Scientist: The target is a DUF1732 domain-containing protein from an Anaerolineae bacterium, or possibly one domain of it. Its sequence is: MERNVKETVEETVGTVSLKIARLESELRLLSEKLQLSSAYPDYQAKLALQEASARFQLNRMLEVRDQFMRVC

The starting design is a 79-residue minibinder: SPVAIEARAALRVVNRLIRITRRRGDRRRYRRARRARRILQGILAQPDPSTDADIQRLDAALGVALEILRAVLMESAQQ

Predicted structure:
Amino acid sequence: MERNVKETVEETVGTVSLKIARLESELRLLSEKLQLSSAYPDYQAKLALQEASARFQLNRMLEVRDQFMRVC
Amino acid sequence: SPVAIEARAALRVVNRLIRITRRRGDRRRYRRARRARRILQGILAQPDPSTDADIQRLDAALGVALEILRAVLMESAQQ
């Protein structure tokens, strides 16, 4: 693998890893808010949609990172 | 915003890929890298998304751009 391609892969993995960490932190916060929001069903429904979107994006980014790790 | 920070980082990578693919005469990967650049520039053109729906839409667009980067880089790394 060319040196500049290898460096570019490493930089991209770093960016993907930042997004994964942010999504994991967001999911932890959403889980806590969902536990505390049972008395507010409209708010809880909005939180559930946010959780589903974040989970979907996290799964996509994990697959991206896994594919990069196969090259290394 | 976190989406904007991540989009700027990805744009630096995309600009490097555009240079690499242009220098190599790789028209297919060059066009794909330019498509990713258009997506990232569109994200950065929206200065402060104020609703959760807008933030999620931009974050999804960022994900698409990162998947394009993955595909171009994986094909380049396997040569």
């Amino acid at each position: 693998m060319e040196r500049n391609v290898k460096e570019t892969v490493e930089e991209t993995v770093g960016t993907v890893s930042l997004k994964i960490a942010r999504l994991e932190s967001e999911l932890r916060l959403l889980s806590e808010k969902l536990q505390l929001s049972s008395a507010y069903p409209d708010y809880q429904a909005k939180l559930a949609l946010q959780e589903a979107s974040a989970r979907f994006q996290l799964n996509r980014m994990l697959e991206v990172r896994d594919q990069f790790m196969r090259v290394c | 915003s976190p989406v904007a920070i991540e989009a700027r980082a990805a744009l630096r990578v995309v600009n490097r890929l555009i240079r690499i693919t242009r220098r190599r005469g790789d028209r297919r990967r060059y066009r794909r890298a330019r498509r990713a650049r258009r997506i990232l520039q569109g994200i950065l053109a929206q200065p402060d998304p104020s609703t959760d729906a807008d933030i999620q839409r931009l974050d999804a667009a960022l994900g698409v751009a990162l998947e394009i980067l993955r595909a171009v880089l994986m094909e380049s790394a396997q040569q």

Which site are we looking at?

Colleague: A mostly helical surface, drawn from target residues M1 to R22 and K46 to V71. Every structure and outcome here is a computed picture of the interface, with no measurement behind it. Each mutation is made in the parent, the best binder design so far.

Scientist: Does R16→Q, in the binder's first helix, improve recognition of the target?

Colleague: The starting design has no reliable placement, so R16 has no assignable partners. No, predicted recognition worsens. Glutamine removes a charge, but this design is also unplaced, leaving the cause unknown.

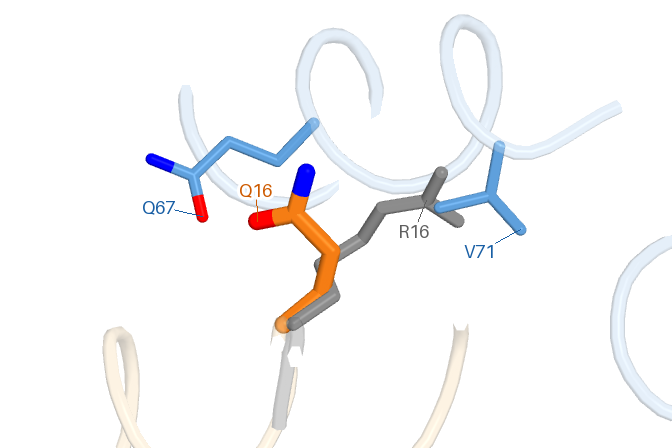
R16→Q beside target Q67 and V71, with the old side chain gray, the new one orange and target residues blue. Dashes in these pictures mark polar contacts in a single prediction; the description keeps to bonds found in a majority of the models.

Scientist: Should R24→T in helix 1, together with L66→I in helix 3, be avoided?

Colleague: Neither old residue has dependable contacts. Yes, predicted binding drops. No clear pose emerges, and either mutation could be responsible.

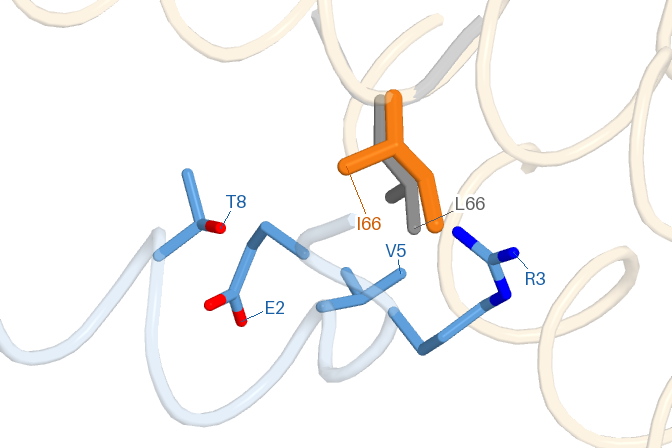
L66→I with target E2, R3, V5 and T8.

Scientist: Would you expect R12→Y, in helix 1, to destabilise the complex?

Colleague: What R12 touches is uncertain. Yes, the modelled complex is likely destabilised. An aromatic ring replaces a charge, with no trustworthy contacts to explain the loss.

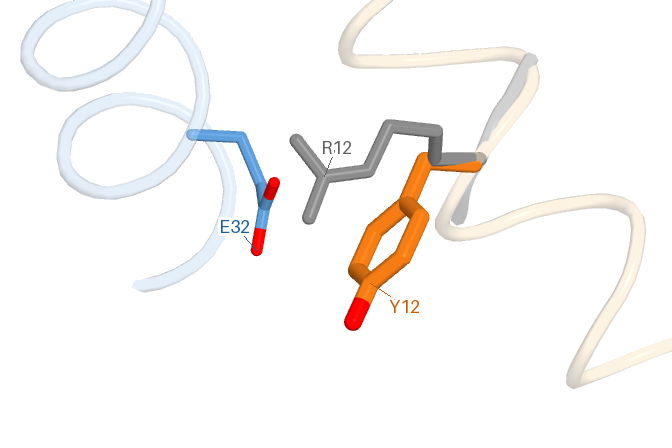
R12→Y with target E32.

Scientist: True or false: with R16→Y, the design no longer binds as well as the parent.

Colleague: R16 still has no defined partner. True, it is predicted to bind less well. Tyrosine, like glutamine, leaves the pose unresolved.

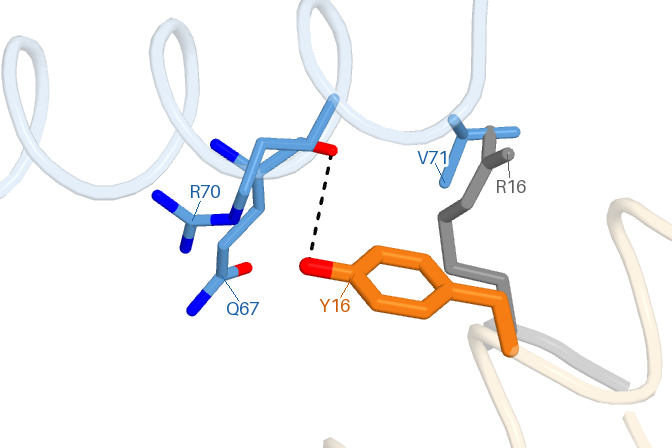
R16→Y with target Q67, R70 and V71.

Scientist: Does V13→R in helix 1, plus G63→I in helix 3, improve recognition?

Colleague: Neither position can be located against the target. No, computed recognition worsens. Both side chains grow, but the pose stays uncertain and their effects cannot be separated.

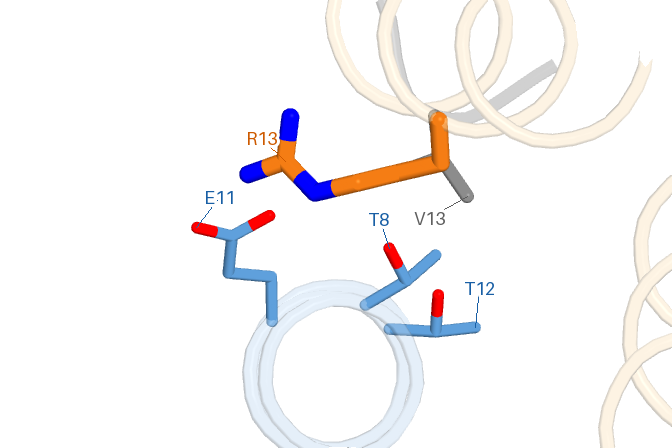
V13→R with target T8, E11 and T12.

Scientist: Should L17→F, in helix 1, be avoided?

Colleague: The leucine's partners are unknown. Not necessarily; the prediction is about neutral. A larger hydrophobic side chain here does not settle the binder, and the parent stays.

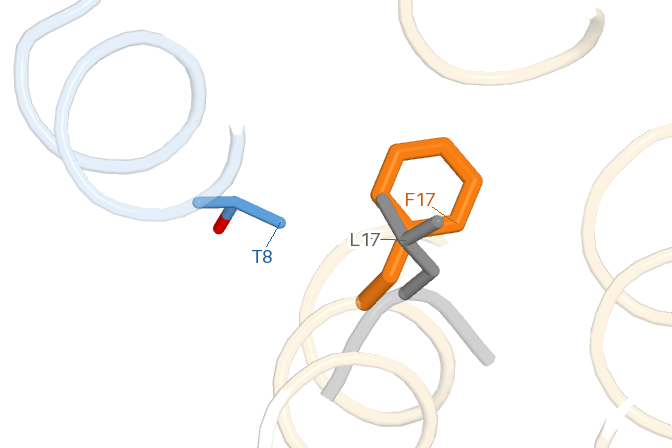
L17→F with target T8.

Scientist: Would you expect R24→K, with Q56→E in helix 3, to destabilise the complex?

Colleague: There are no firm contacts for R24 or Q56. Yes, a less stable complex is predicted. One mutation keeps a positive charge and the other adds a negative one, but without a credible pose I cannot say which matters.

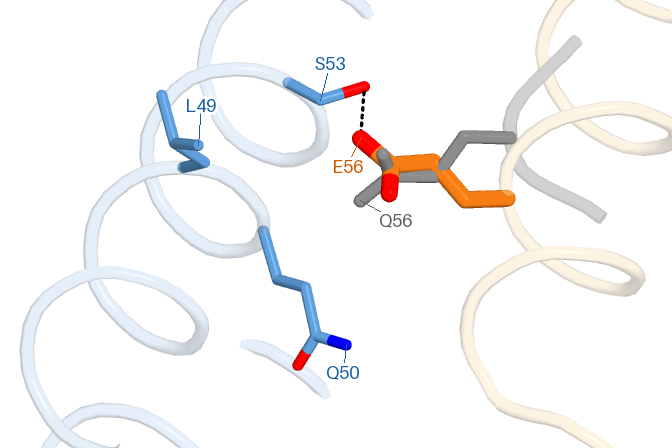
Q56→E with target L49, Q50 and S53.

Scientist: True or false: R12→L leaves binding weaker than the parent's.

Colleague: R12 remains unplaced. True, weaker binding is expected. Both uncharged replacements here fare worse, though neither gives a geometry that shows why.

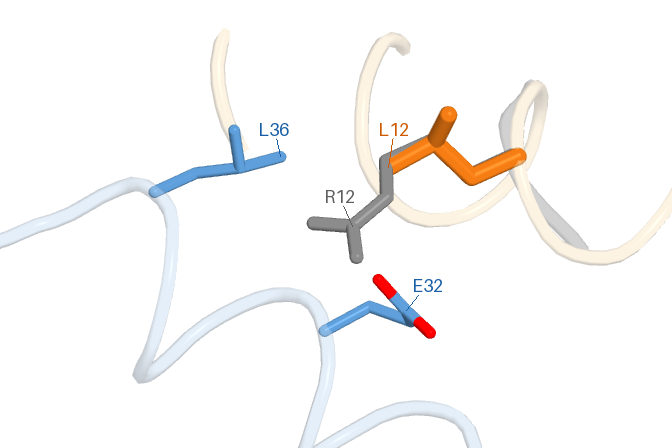
R12→L with target E32 and L36.

Scientist: Does R16→G, with D59→Q in helix 3, confer better recognition?

Colleague: Neither charged residue has an established partner. No, predicted recognition is essentially unaffected, and the pose remains doubtful. The two mutations might offset each other, so this does not show that R16 is dispensable.

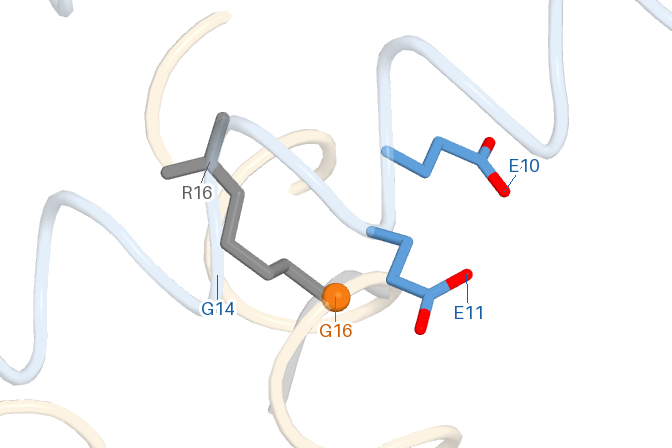
R16→G with target E10, E11 and G14.

Scientist: Should P2→E in helix 1, with A60→Q in helix 3, be avoided?

Colleague: Contacts for P2 and A60 are undetermined. Not necessarily; the pair is computed to be roughly neutral. These more polar side chains bring no definite pose, and the starting design remains the parent.

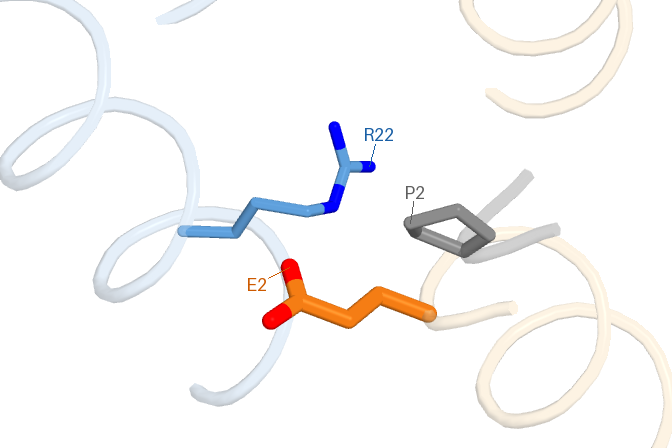
P2→E with target R22.

Scientist: Would you expect G63→F to destabilise the complex?

Colleague: G63 has no side chain and no known partner. No, the complex is predicted to be greatly stabilised, and this becomes the parent. The binder now has a defined pose, with F63 nestled against target F56, Q57, R60 and M61. The ring probably anchors it by covering nonpolar surface, and replacing glycine may also steady the helix. Isoleucine here came only with V13→R, so we cannot tell whether a ring is essential.

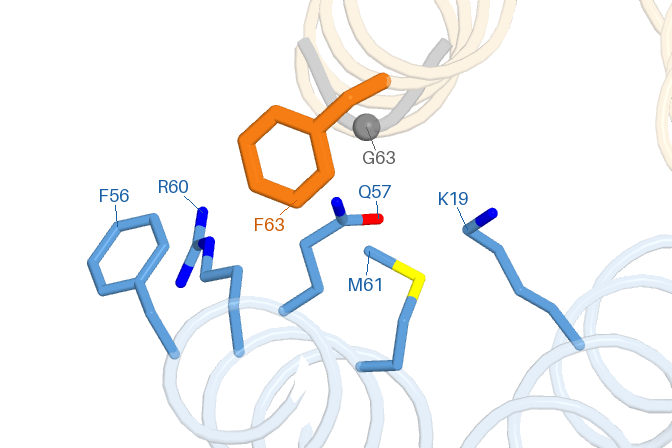
G63→F with target K19, F56, Q57, R60 and M61.

Scientist: True or false: with R16→T, the design binds less well than this parent.

Colleague: R16 now forms salt bridges with target E7 and E11 and rests against T8. True, predicted binding is far weaker, and the defined pose is lost. Threonine is short and uncharged, so it presumably cannot hold helix 1 to that acidic patch in this arrangement.

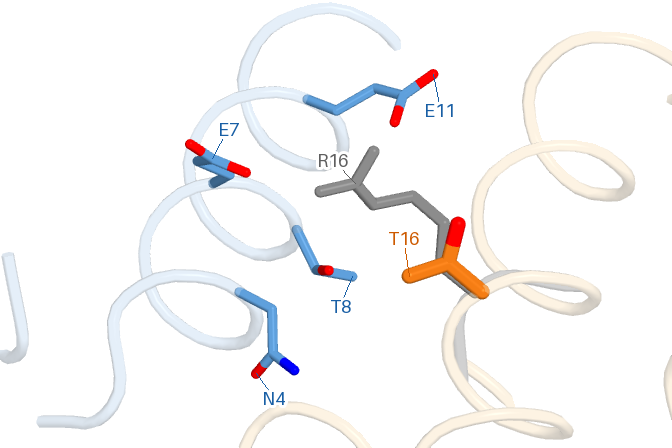
R16→T with target N4, E7, T8 and E11.

Scientist: Does V13→F improve recognition?

Colleague: V13 lies against target E11. No, modelled recognition worsens sharply, and the binder can no longer be placed reliably. There may be too little room for a ring, which would also fit the earlier loss with bulky arginine here, although that design had two mutations.

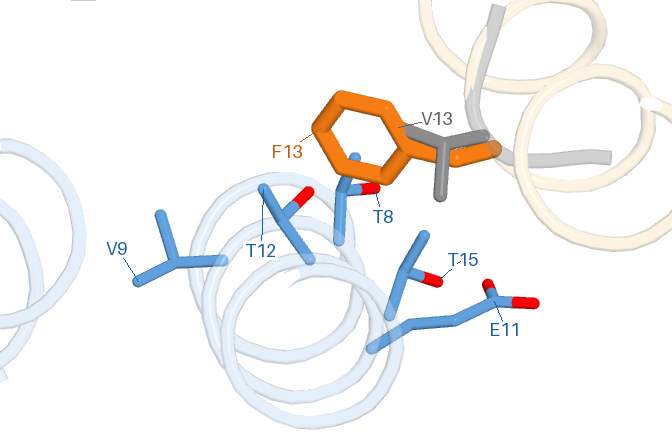
V13→F with target T8, V9, E11, T12 and T15.

Scientist: Should R70→F, in helix 3, be avoided?

Colleague: Binder R70 touches target V64 and F68, with its positive charge close to that of target R60. No, it boosts predicted binding, and it is carried forward. F70 meets target V64, Q67 and F68, probably suiting this largely hydrophobic patch while removing a repulsion. Helix 1 adjusts too: binder I5 and V13 gain contacts with target L18 and T12, and A9 gains a backbone hydrogen bond to target T15. Binder P2 leaves target R22, while E6 and R16 lose salt bridges to target K19 and E11, respectively.

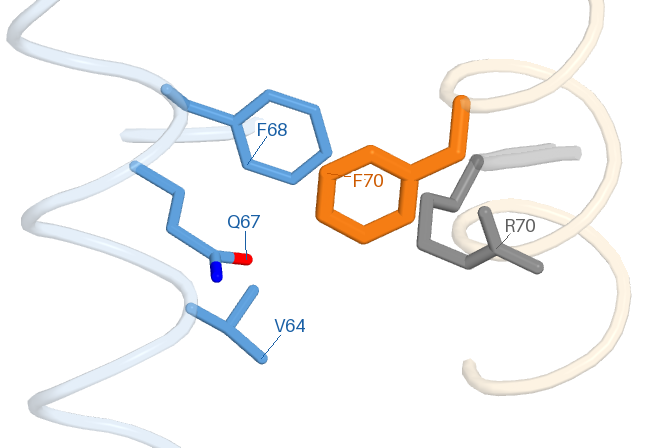
R70→F with target V64, Q67 and F68.

Scientist: Would you expect D59→E and L73→Q, both in helix 3, to destabilise the complex?

Colleague: D59 makes salt bridges with target K19 and R22, and L73 sits among target V9, F68 and V71. Yes, the prediction is a much less stable complex. E59 only grazes target K19 and Q57, Q73 keeps just V71, and binder F70 loses target V64. Binder E6, R16 and F63 pick up target R22, E11 and R60, respectively, apparently without compensating. The longer acid may miss its partners, and polar glutamine may suit the hydrophobic cluster poorly, but neither effect is isolated.

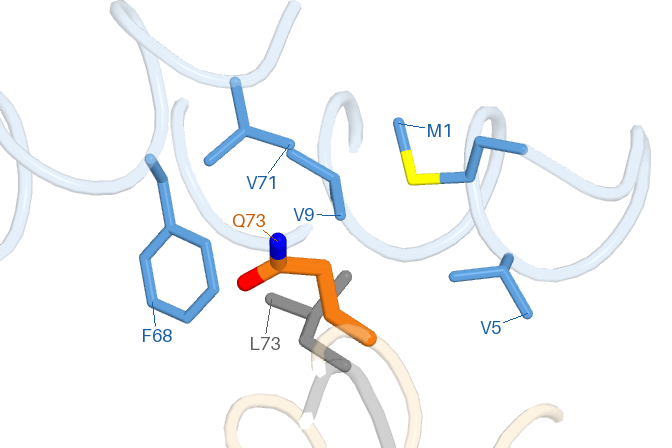
L73→Q with target M1, V5, V9, F68 and V71.

Scientist: True or false: with A9→R in helix 1, binding falls short of the parent's.

Colleague: A9 sits against target T15 and shares a backbone hydrogen bond with it. True, computed binding is weaker. Arginine reaches target G14, T15 and L18, but the hydrogen bond goes and binder I5 loses L18, while binder E6 and F63 gain target R22 and R60. The long side chain plausibly disturbs a close fit between helices.

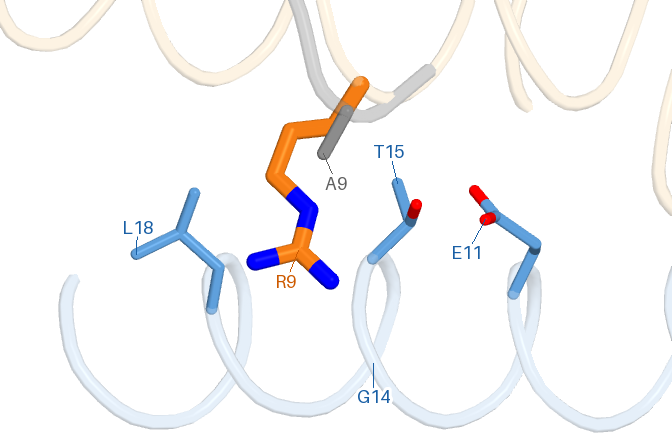
A9→R with target E11, G14, T15 and L18.

Scientist: Do Q56→E and S76→L, both in helix 3, improve recognition?

Colleague: Neither old residue touches the target consistently. Yes, predicted recognition improves, and both are kept. L76 leans on target V5, while E56 only brushes target Q50. In helix 1, P2, E6 and R16 recover the contacts lost with R70→F, and those gained then by I5, A9 and V13 disappear. Leucine's added hydrophobic contact is a reasonable explanation, but neither mutation appears alone, so the credit stays with the pair.

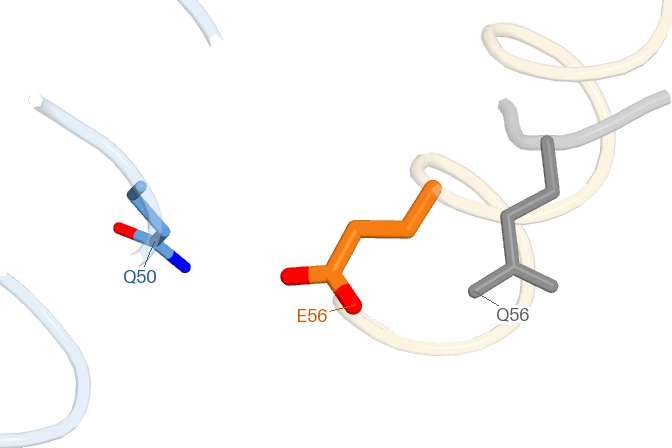
Q56→E with target Q50.

Scientist: Which design comes out best overall?

Colleague: The one carrying Q56→E, G63→F, R70→F and S76→L. It is predicted to be far better than the start, with a confidently modelled interface. Its sequence is: SPVAIEARAALRVVNRLIRITRRRGDRRRYRRARRARRILQGILAQPDPSTDADIERLDAALFVALEILFAVLMELAQQ

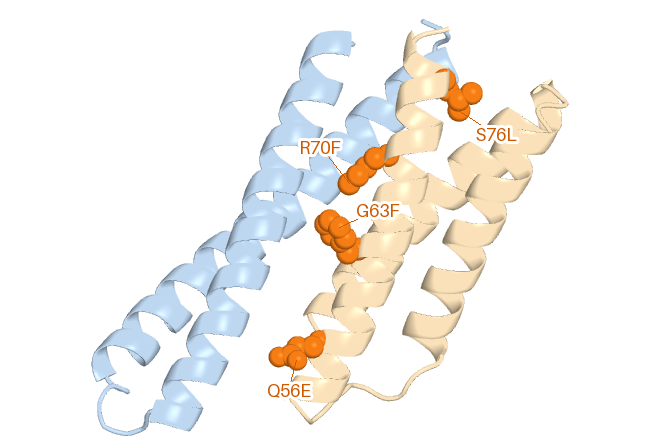
The whole final complex, with the target pale blue, the binder pale orange and side chains that differ from the start as orange spheres.

Scientist: What does this target want from a binder?

Colleague: The predictions favor a hydrophobic stripe along binder helix 3. The clearest evidence is for phenylalanine at 63, against target F56 and M61, and at 70, against target V64 and F68. Binder L66, L73, M74 and L76 fill out the stripe, though their individual contributions are less certain.

Around it, they favor complementary charges. Binder E6 and D59 pair with target K19 and R22, D52 with target K46, and E67 with target R60. Binder R16 pairs with target E7 and E11, R12 with target E11, and R23 and R24 with target E2.

They also favor small side chains at binder positions 9 and 13. The predictions argue against bulk there, against giving up arginine at 12 or 16, against arginine at 70 beside target R60, and against lengthening the acid at 59 while making 73 polar.